# Nanobody substitutions against a roadblock/LC7 domain protein

The target was a roadblock/LC7 domain-containing protein from Flavobacteriaceae.

Target sequence: MHPLLQISMIDLNKLKEETGANIVVIADKDGKIIDSINTEYSKNLALMGQAAFSMCNNLLNDISSSSLDQLIARSADNYFIVNKIKSDNLVLIASDNLSRFGLVLKYMNSINNKY

Starting nanobody, numbered sequentially along the chain: QVQLQESGGGLVQPGGSLTLSCAASGYTSSIFATGWFRQAPGKENEGVAAILSRTGYATYADSVKGRFTISRDNAKDTVYLRMNSLKPEDTAIYYCASRVSGDAPSDEFDYWGQGTQVTVSS

Predicted complex (target, then binder):
């Protein structure tokens, strides 16, 4: 891993294809977009996703002294997943295709082993 | 194929400023990221700054944060490194490099320029 210029090299086209997600975003730890397919819409989701991740991380730390690796939020017709990868960057996807949720979750879990 | 040409190096006093340019030609639409690297005599090559083509997201080495700014002009296929508050420690050959598309975690860049010397001396 390059120590000073680690830029996420996640292929967002592949991520979107594998997940079927409507939105795919990579953000830094402060919620600034590193890369996204739909940049205009994704800025608000990156910031709000990072904020939600941070709040849930703080809650989990208070409960159990654990750090959060993954946040999942699901409604009747939509979900989003936020993964923290090794660089402390966040990978966020949002999708309205619940039939693929299990496969998407497996794929998102595998990302942390690569990045 | 991508070709890269650096320019803008030179001699400057401590506290001075320089702007380096990296002009790209060839299949420039394939460029995923462009970075600046430097190598001082007797030292390892180190990354200085990098910028993503799609979003303009920039990252910097800790030693240059707040002093250096990387930017791009997509209309000219040119990436710039504005270097302010230069120190003798910044003396090095500066190389521009590009990474074309890929999904592998790697610090390797695919195409490299020839380098331009920056010397910061009293």
């Amino acid at each position: 891993m390059h120590p000073l210029l680690q830029i996420s090299m996640i292929d967002l086209n592949k991520l979107k294809e594998e997940t079927g997600a409507n939105i795919v975003v990579i953000a830094d730890k402060d919620g600034k977009i590193i890369d996204s397919i739909n940049t205009e819409y994704s800025k608000n989701l990156a910031l709000m996703g990072q904020a939600a991740f941070s709040m849930c991380n703080n809650l989990l730390n208070d409960i159990s002294s654990s750090s959060l690796d993954q946040l999942i939020a699901r409604s009747a017709d939509n979900y989003f997943i936020v993964n923290k990868i090794k660089s402390d960057n966040l990978v966020l996807i949002a999708s309205d295709n619940l039939s693929r949720f299990g496969l998407v979750l497996k794929y998102m879990n595998s990302i942390n082993n690569k990045y | 194929q991508v070709q890269l040409q650096e320019s803008g190096g030179g001699l400057v006093q401590p506290g001075g400023s320089l702007t380096l340019s990296c002009a790209a030609s060839g299949y420039t639409s394939s460029i995923f990221a462009t970075g600046w690297f430097r190598q001082a005599p007797g030292k390892e090559n180190e990354g200085v700054a990098a910028i993503l083509s799609r979003t303009g997201y920039a990252t910097y080495a800790d030693s240059v944060k707040g002093r250096f700014t990387i930017s791009r002009d997509n209309a000219k296929d040119t990436v710039y490194l504005r270097m302010n508050s230069l120190k003798p420690e910044d003396t090095a050959i500066y190389y521009c490099a590009s990474r074309v598309s890929g999904d592998a975690p790697s610090d390797e860049f695919d195409y490299w320029g020839q380098g331009t010397q920056v010397t910061v001396s009293s």

All structures and binding outcomes here were predicted computationally, and none was measured experimentally.

## Trial 1: position 32

Leucine in place of Phe32, in the binder's CDR1, was predicted to be advantageous and became the baseline. Phenylalanine had rested against target Met9, whereas leucine lay against target Asp11. Binder Ala33, Leu52 and Arg54 gained contacts with target Ser8, Asp35 and Asn13, respectively. Binder Tyr57 lost target Asp28 and Lys32, and binder Thr59 lost target Ile7. The smaller side chain may have let the nanobody settle differently.

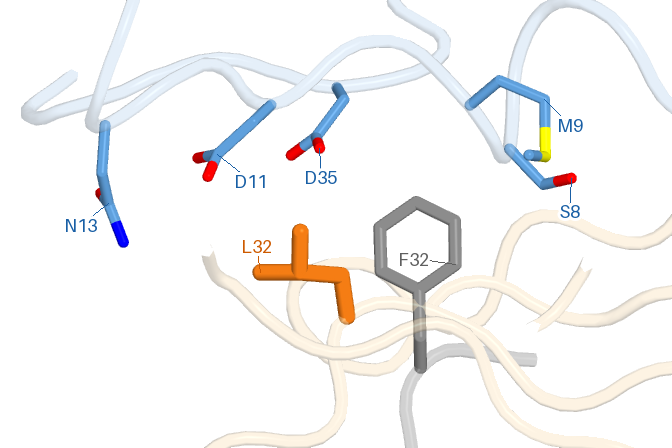
Leucine (orange) in place of Phe32 (gray), with target Ser8, Met9, Asp11, Asn13 and Asp35 in blue. These views use one predicted model apiece and draw its polar contacts as dashes; the text follows the consensus of the predictions, so the two can differ.

## Trial 2: position 106

Glycine in place of Ser106, in CDR3, was tolerated, and the baseline stood. Both residues only grazed target Met9, so the serine side chain apparently contributed little. A hydrogen bond from the binder's Gly47 backbone to target His2 disappeared at no evident cost.

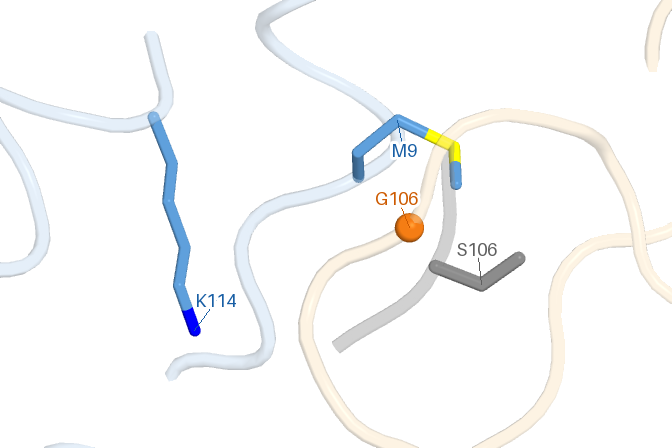
Glycine in place of Ser106, with target Met9 and Lys114.

## Trial 3: position 106

Arginine in place of Ser106 scored level with the baseline and was not kept. The long, charged side chain found no new partner and, like serine, merely brushed target Met9.

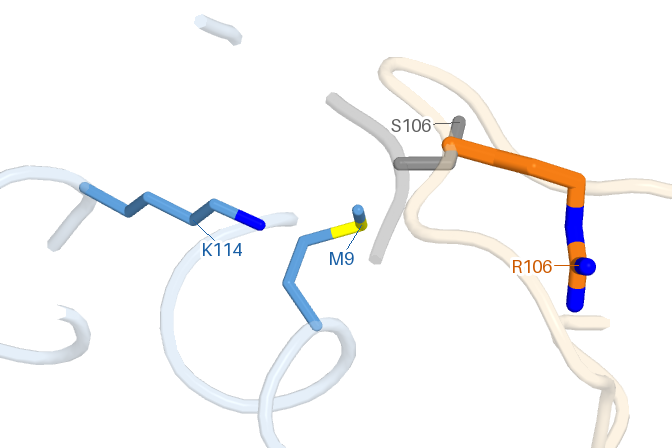
Arginine in place of Ser106, with target Met9 and Lys114.

## Trial 4: position 105

Glutamine in place of Pro105, in CDR3, was tolerated but not adopted. Proline had been in faint contact with target Lys114 and Tyr115. Glutamine hydrogen-bonded to Tyr115 and, through its backbone, to Lys114. Such bonds may only have replaced ones otherwise made with water.

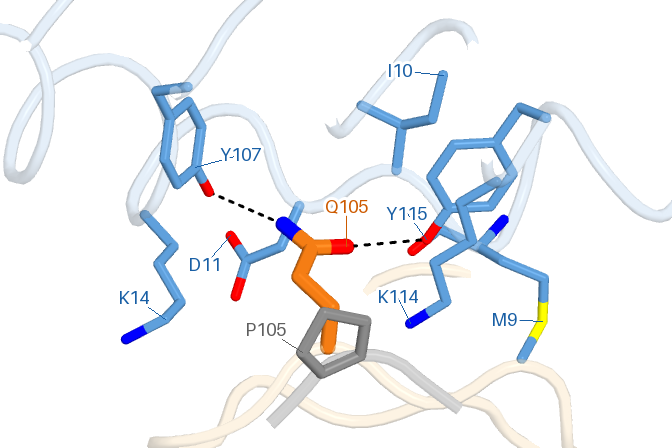
Glutamine in place of Pro105, with target residues including Ile10, Lys114 and Tyr115.

## Trial 5: position 57

Aspartate in place of Tyr57, in CDR2, was predicted to be severely damaging and was discarded. Tyrosine had lain against target Ile34, which a short, charged side chain would be expected to cover poorly. The variant could not be placed reliably on the target, so its contacts remained uncertain.

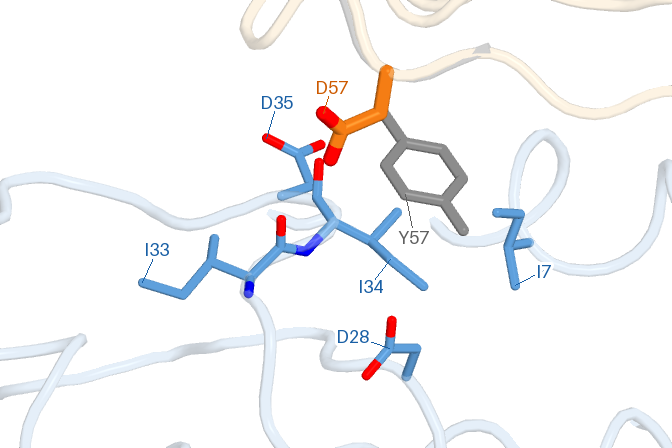
Aspartate in place of Tyr57, laid onto the earlier design's pose, with target residues including Ile7, Asp28 and Ile34.

## Trial 6: position 108

Aspartate in place of Glu108, in CDR3, made no appreciable difference, and the baseline stayed. Shortening the acid removed a marginal contact with target Met9, and the bond between binder Gly47 and target His2 was again lost. Neither seemed important.

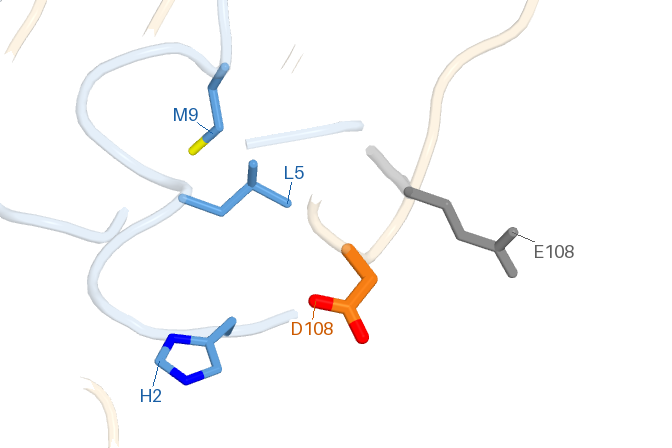
Aspartate in place of Glu108, with target His2, Leu5 and Met9.

## Trial 7: position 104

Valine in place of Ala104, in CDR3, was predicted to be tolerated and was not retained. Neither residue engaged the target consistently, so the added hydrophobic bulk apparently had nothing to cover.

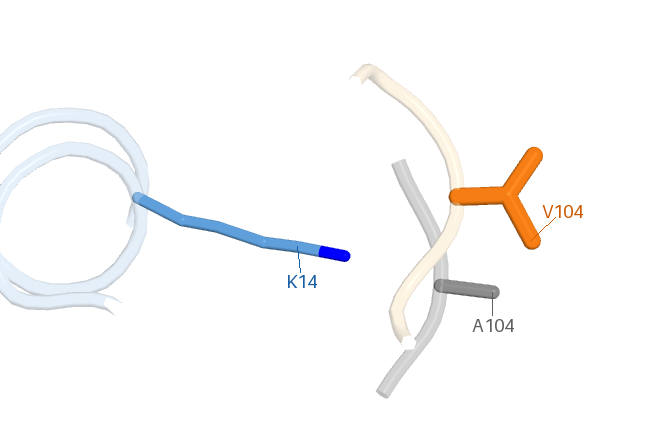
Valine in place of Ala104, with target Lys14.

## Trial 8: position 104

Arginine in place of Ala104 also scored alongside the baseline, which remained unchanged. Like alanine, it had no lasting partner on the target. Binder Gly47 lost its bond to target His2, and binder Leu52 left target Ile34, without a clear penalty.

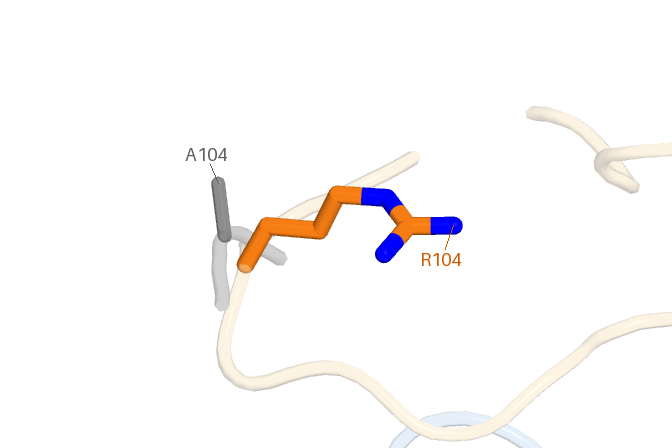
Arginine in place of Ala104, with the old binder laid onto the new pose and no target residue near enough to draw.

## Trial 9: position 105

Isoleucine in place of Pro105 scored above the baseline and replaced it. Where proline had skimmed target Lys114 and Tyr115, isoleucine nestled against target Ile10, Ile111 and Lys114. Its neighbor, binder Ala104, gained a backbone-to-backbone hydrogen bond with target Asp11 and contacts with target Lys14 and Leu15. The Gly47 bond to target His2 and the Leu52 contact with target Ile34 were lost.

Since glutamine had brought no gain, removing proline was apparently not enough. The branched hydrocarbon probably suited the target's two isoleucines and drew the loop closer.

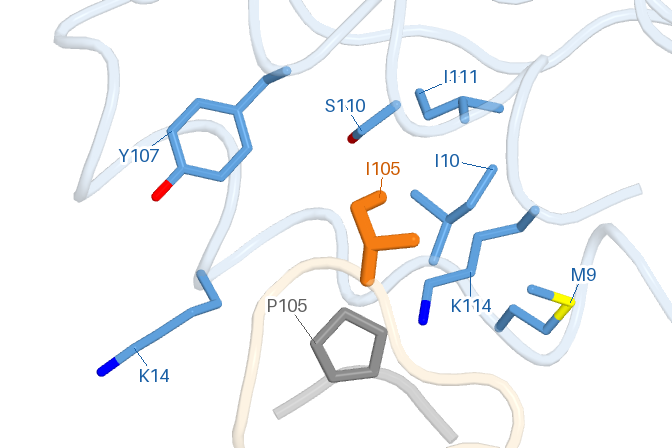
Isoleucine in place of Pro105, with target residues including Ile10, Lys14, Ile111 and Lys114.

## Trial 10: position 106

Glycine in place of Ser106, now beside Ile105, was predicted to be strongly advantageous and became the baseline. Serine's backbone had by then formed a hydrogen bond with the backbone of target Met9. Glycine preserved it, while the binder's Ile105 backbone gained a bond to target Lys114.

The same substitution had been neutral in trial 2. With the loop now against the target, glycine's small size and backbone freedom plausibly allowed a better fit.

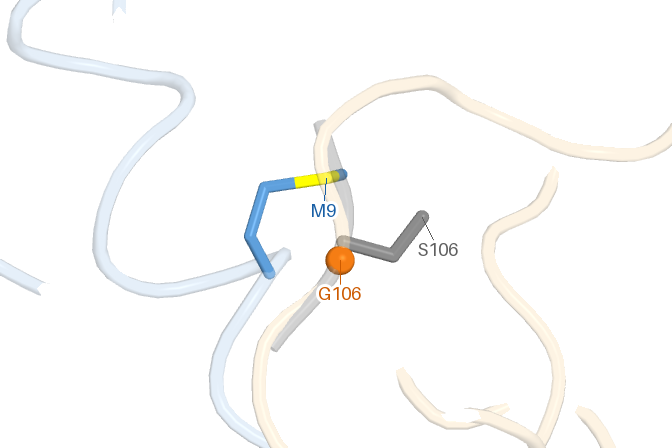
Glycine in place of Ser106, with target Met9.

## Trial 11: position 106

Threonine in place of Gly106 scored far below the baseline and was rejected. The backbone bond with target Met9 gave way to one with target Tyr115, and binder Ile105 lost both its contact with target Ile10 and its bond to target Lys114. A branched side chain probably disturbed the loop shape that glycine permitted.

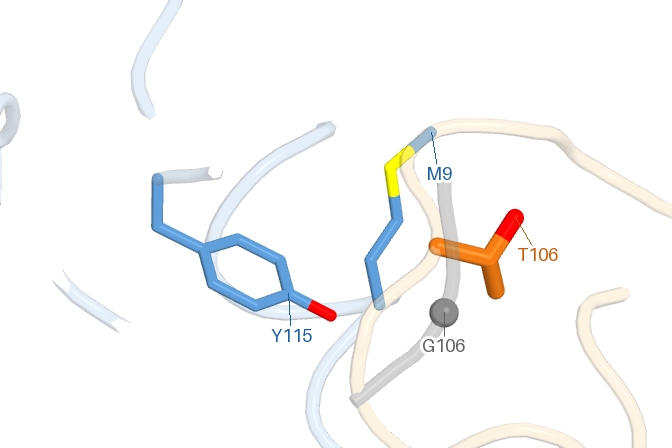
Threonine in place of Gly106, with target Met9 and Tyr115.

## Trial 12: position 57

Leucine in place of Tyr57 was predicted to be very damaging, so tyrosine stayed. Leucine still met target Ile34, although binder Leu52 lost contact with target Asp35. That small change did not readily explain the large drop, but hydrophobicity alone seemed insufficient here.

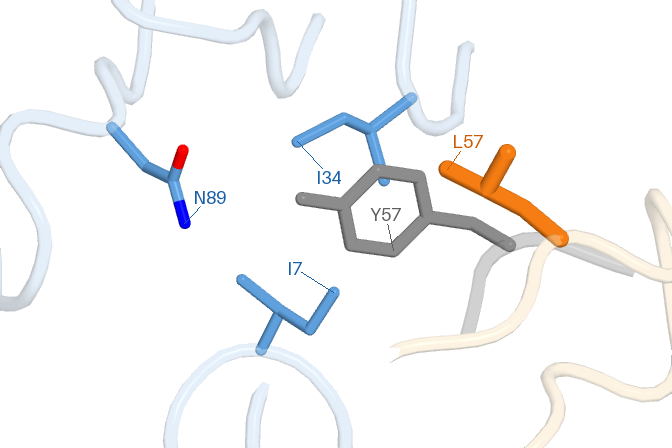
Leucine in place of Tyr57, with target Ile7, Ile34 and Asn89.

## Trial 13: position 57

Arginine in place of Tyr57 scored far below the baseline and was dropped. It kept the contact with target Ile34, and added a salt bridge to target Asp28 and a hydrogen bond to the backbone of target Ile33. The contacts therefore did not account for the outcome. A flexible, charged chain may have been a poor substitute for a rigid ring.

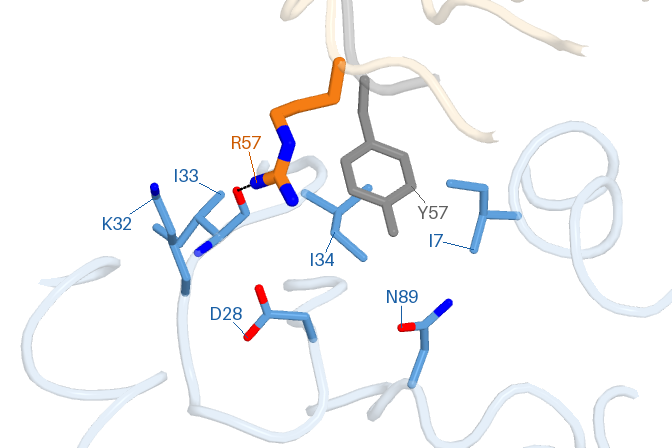
Arginine in place of Tyr57, with target residues including Asp28, Ile33 and Ile34.

## Trial 14: position 57

Glycine in place of Tyr57 was heavily damaging in the prediction and was set aside. Without a side chain, the position kept only a trace of its contact with target Ile34. New contacts from binder Thr59 to target Ile7 and from the binder's Gly102 backbone to target Lys14 did not compensate. Acidic, aliphatic, basic and minimal replacements had all fared badly, suggesting that tyrosine's broad aromatic face mattered.

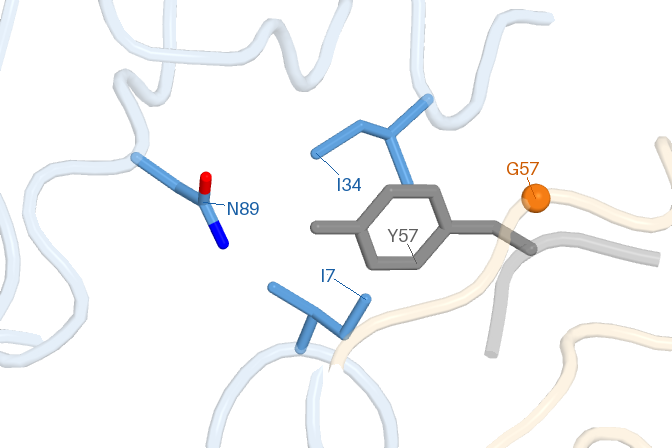
Glycine in place of Tyr57, with target Ile7, Ile34 and Asn89.

## Trial 15: position 104

Asparagine in place of Ala104 scored far below the baseline and was not carried forward. Alanine had bonded to the backbone of target Asp11 and fitted against target Lys14, Leu15 and Tyr107, whereas asparagine only grazed Lys14. Binder Ile105 lost target Ile10 and Ile111, and binder Gly106 lost its bond to target Met9, although binder Leu52 gained target Ser8.

This position had accepted valine and arginine while it lacked a partner. Once seated, it apparently could not accommodate the larger, polar asparagine.

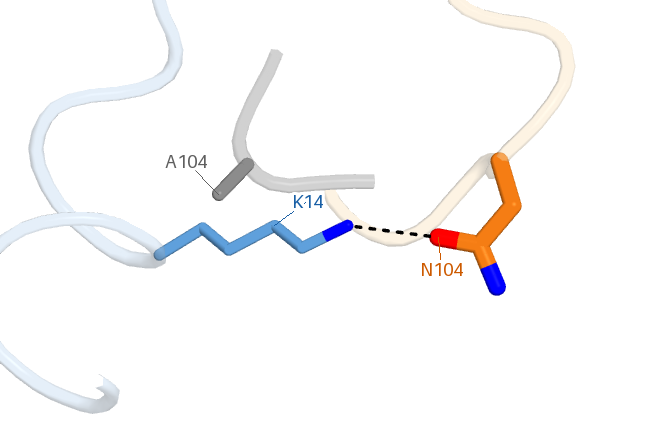
Asparagine in place of Ala104, with target Lys14 and the old binder laid onto the new pose.

## Trial 16: position 109

Valine in place of Phe109, in CDR3, was predicted to be strongly damaging, and the baseline was kept. The ring had spanned target Leu5, Ser8 and Met9, but valine reached only Leu5. Binder Ile105 lost target Ile10 while gaining target Tyr107, and binder Leu52 regained target Ile34. Valine was probably too short to cover this largely hydrophobic stretch of helix.

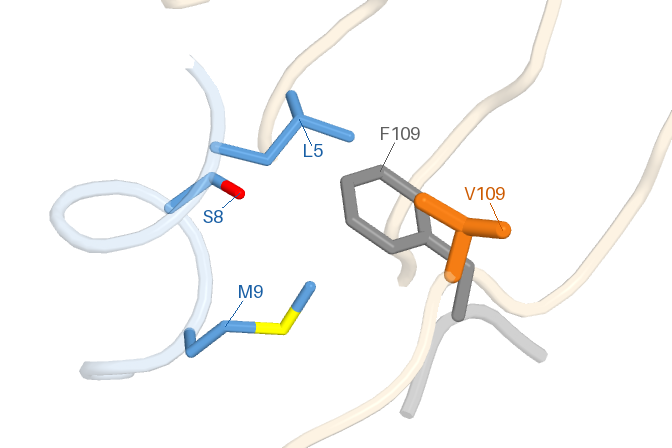
Valine in place of Phe109, with target Leu5, Ser8 and Met9.

## The best design

The design from trial 10, carrying Leu32, Ile105 and Gly106, was the best overall. It scored far above the starting nanobody, and its interface was predicted with confidence.

Final sequence: QVQLQESGGGLVQPGGSLTLSCAASGYTSSILATGWFRQAPGKENEGVAAILSRTGYATYADSVKGRFTISRDNAKDTVYLRMNSLKPEDTAIYYCASRVSGDAIGDEFDYWGQGTQVTVSS

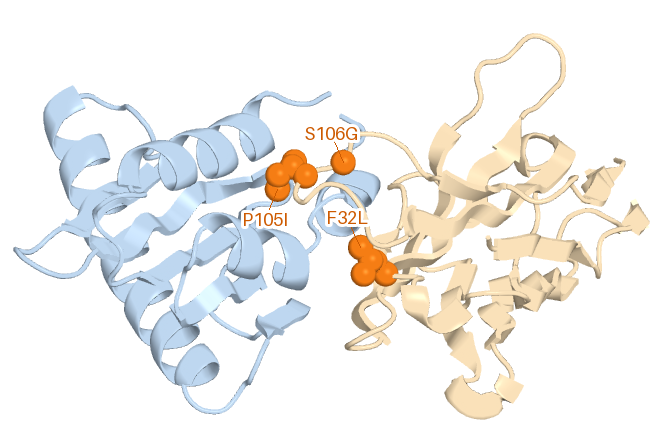
The final complex, with the target pale blue, the binder pale orange and the side chains that differ from the start as orange spheres.

## What the predictions favored

In CDR3, the predictions favored a small Ala104 against target Lys14, Leu15 and Tyr107, a hydrophobic Ile105 against target Ile10 and Ile111, and a flexible Gly106. The backbones of these binder residues bonded to target Asp11, Lys114 and Met9, respectively. Binder Phe109 supplied a large ring across target Leu5, Ser8 and Met9.

In CDR1, leucine was preferred to phenylalanine at position 32. In CDR2, tyrosine at 57 against target Ile34 was preferred to every alternative, though no other aromatic was tried. Further contacts, untested by substitution, included binder Phe37 with target Leu5, Leu52 with target Ile7, Arg99 with target Met9, the Thr55 bond to the target's Ile34 backbone and the Arg54 salt bridge to target Asp35.

The predictions argued against non-aromatic residues at binder position 57, shrinking Phe109, and putting asparagine at 104 or threonine at 106 once the loop was seated. Extra polar bonds alone brought no predicted gain, while close hydrophobic fit and backbone pairing appeared to matter more.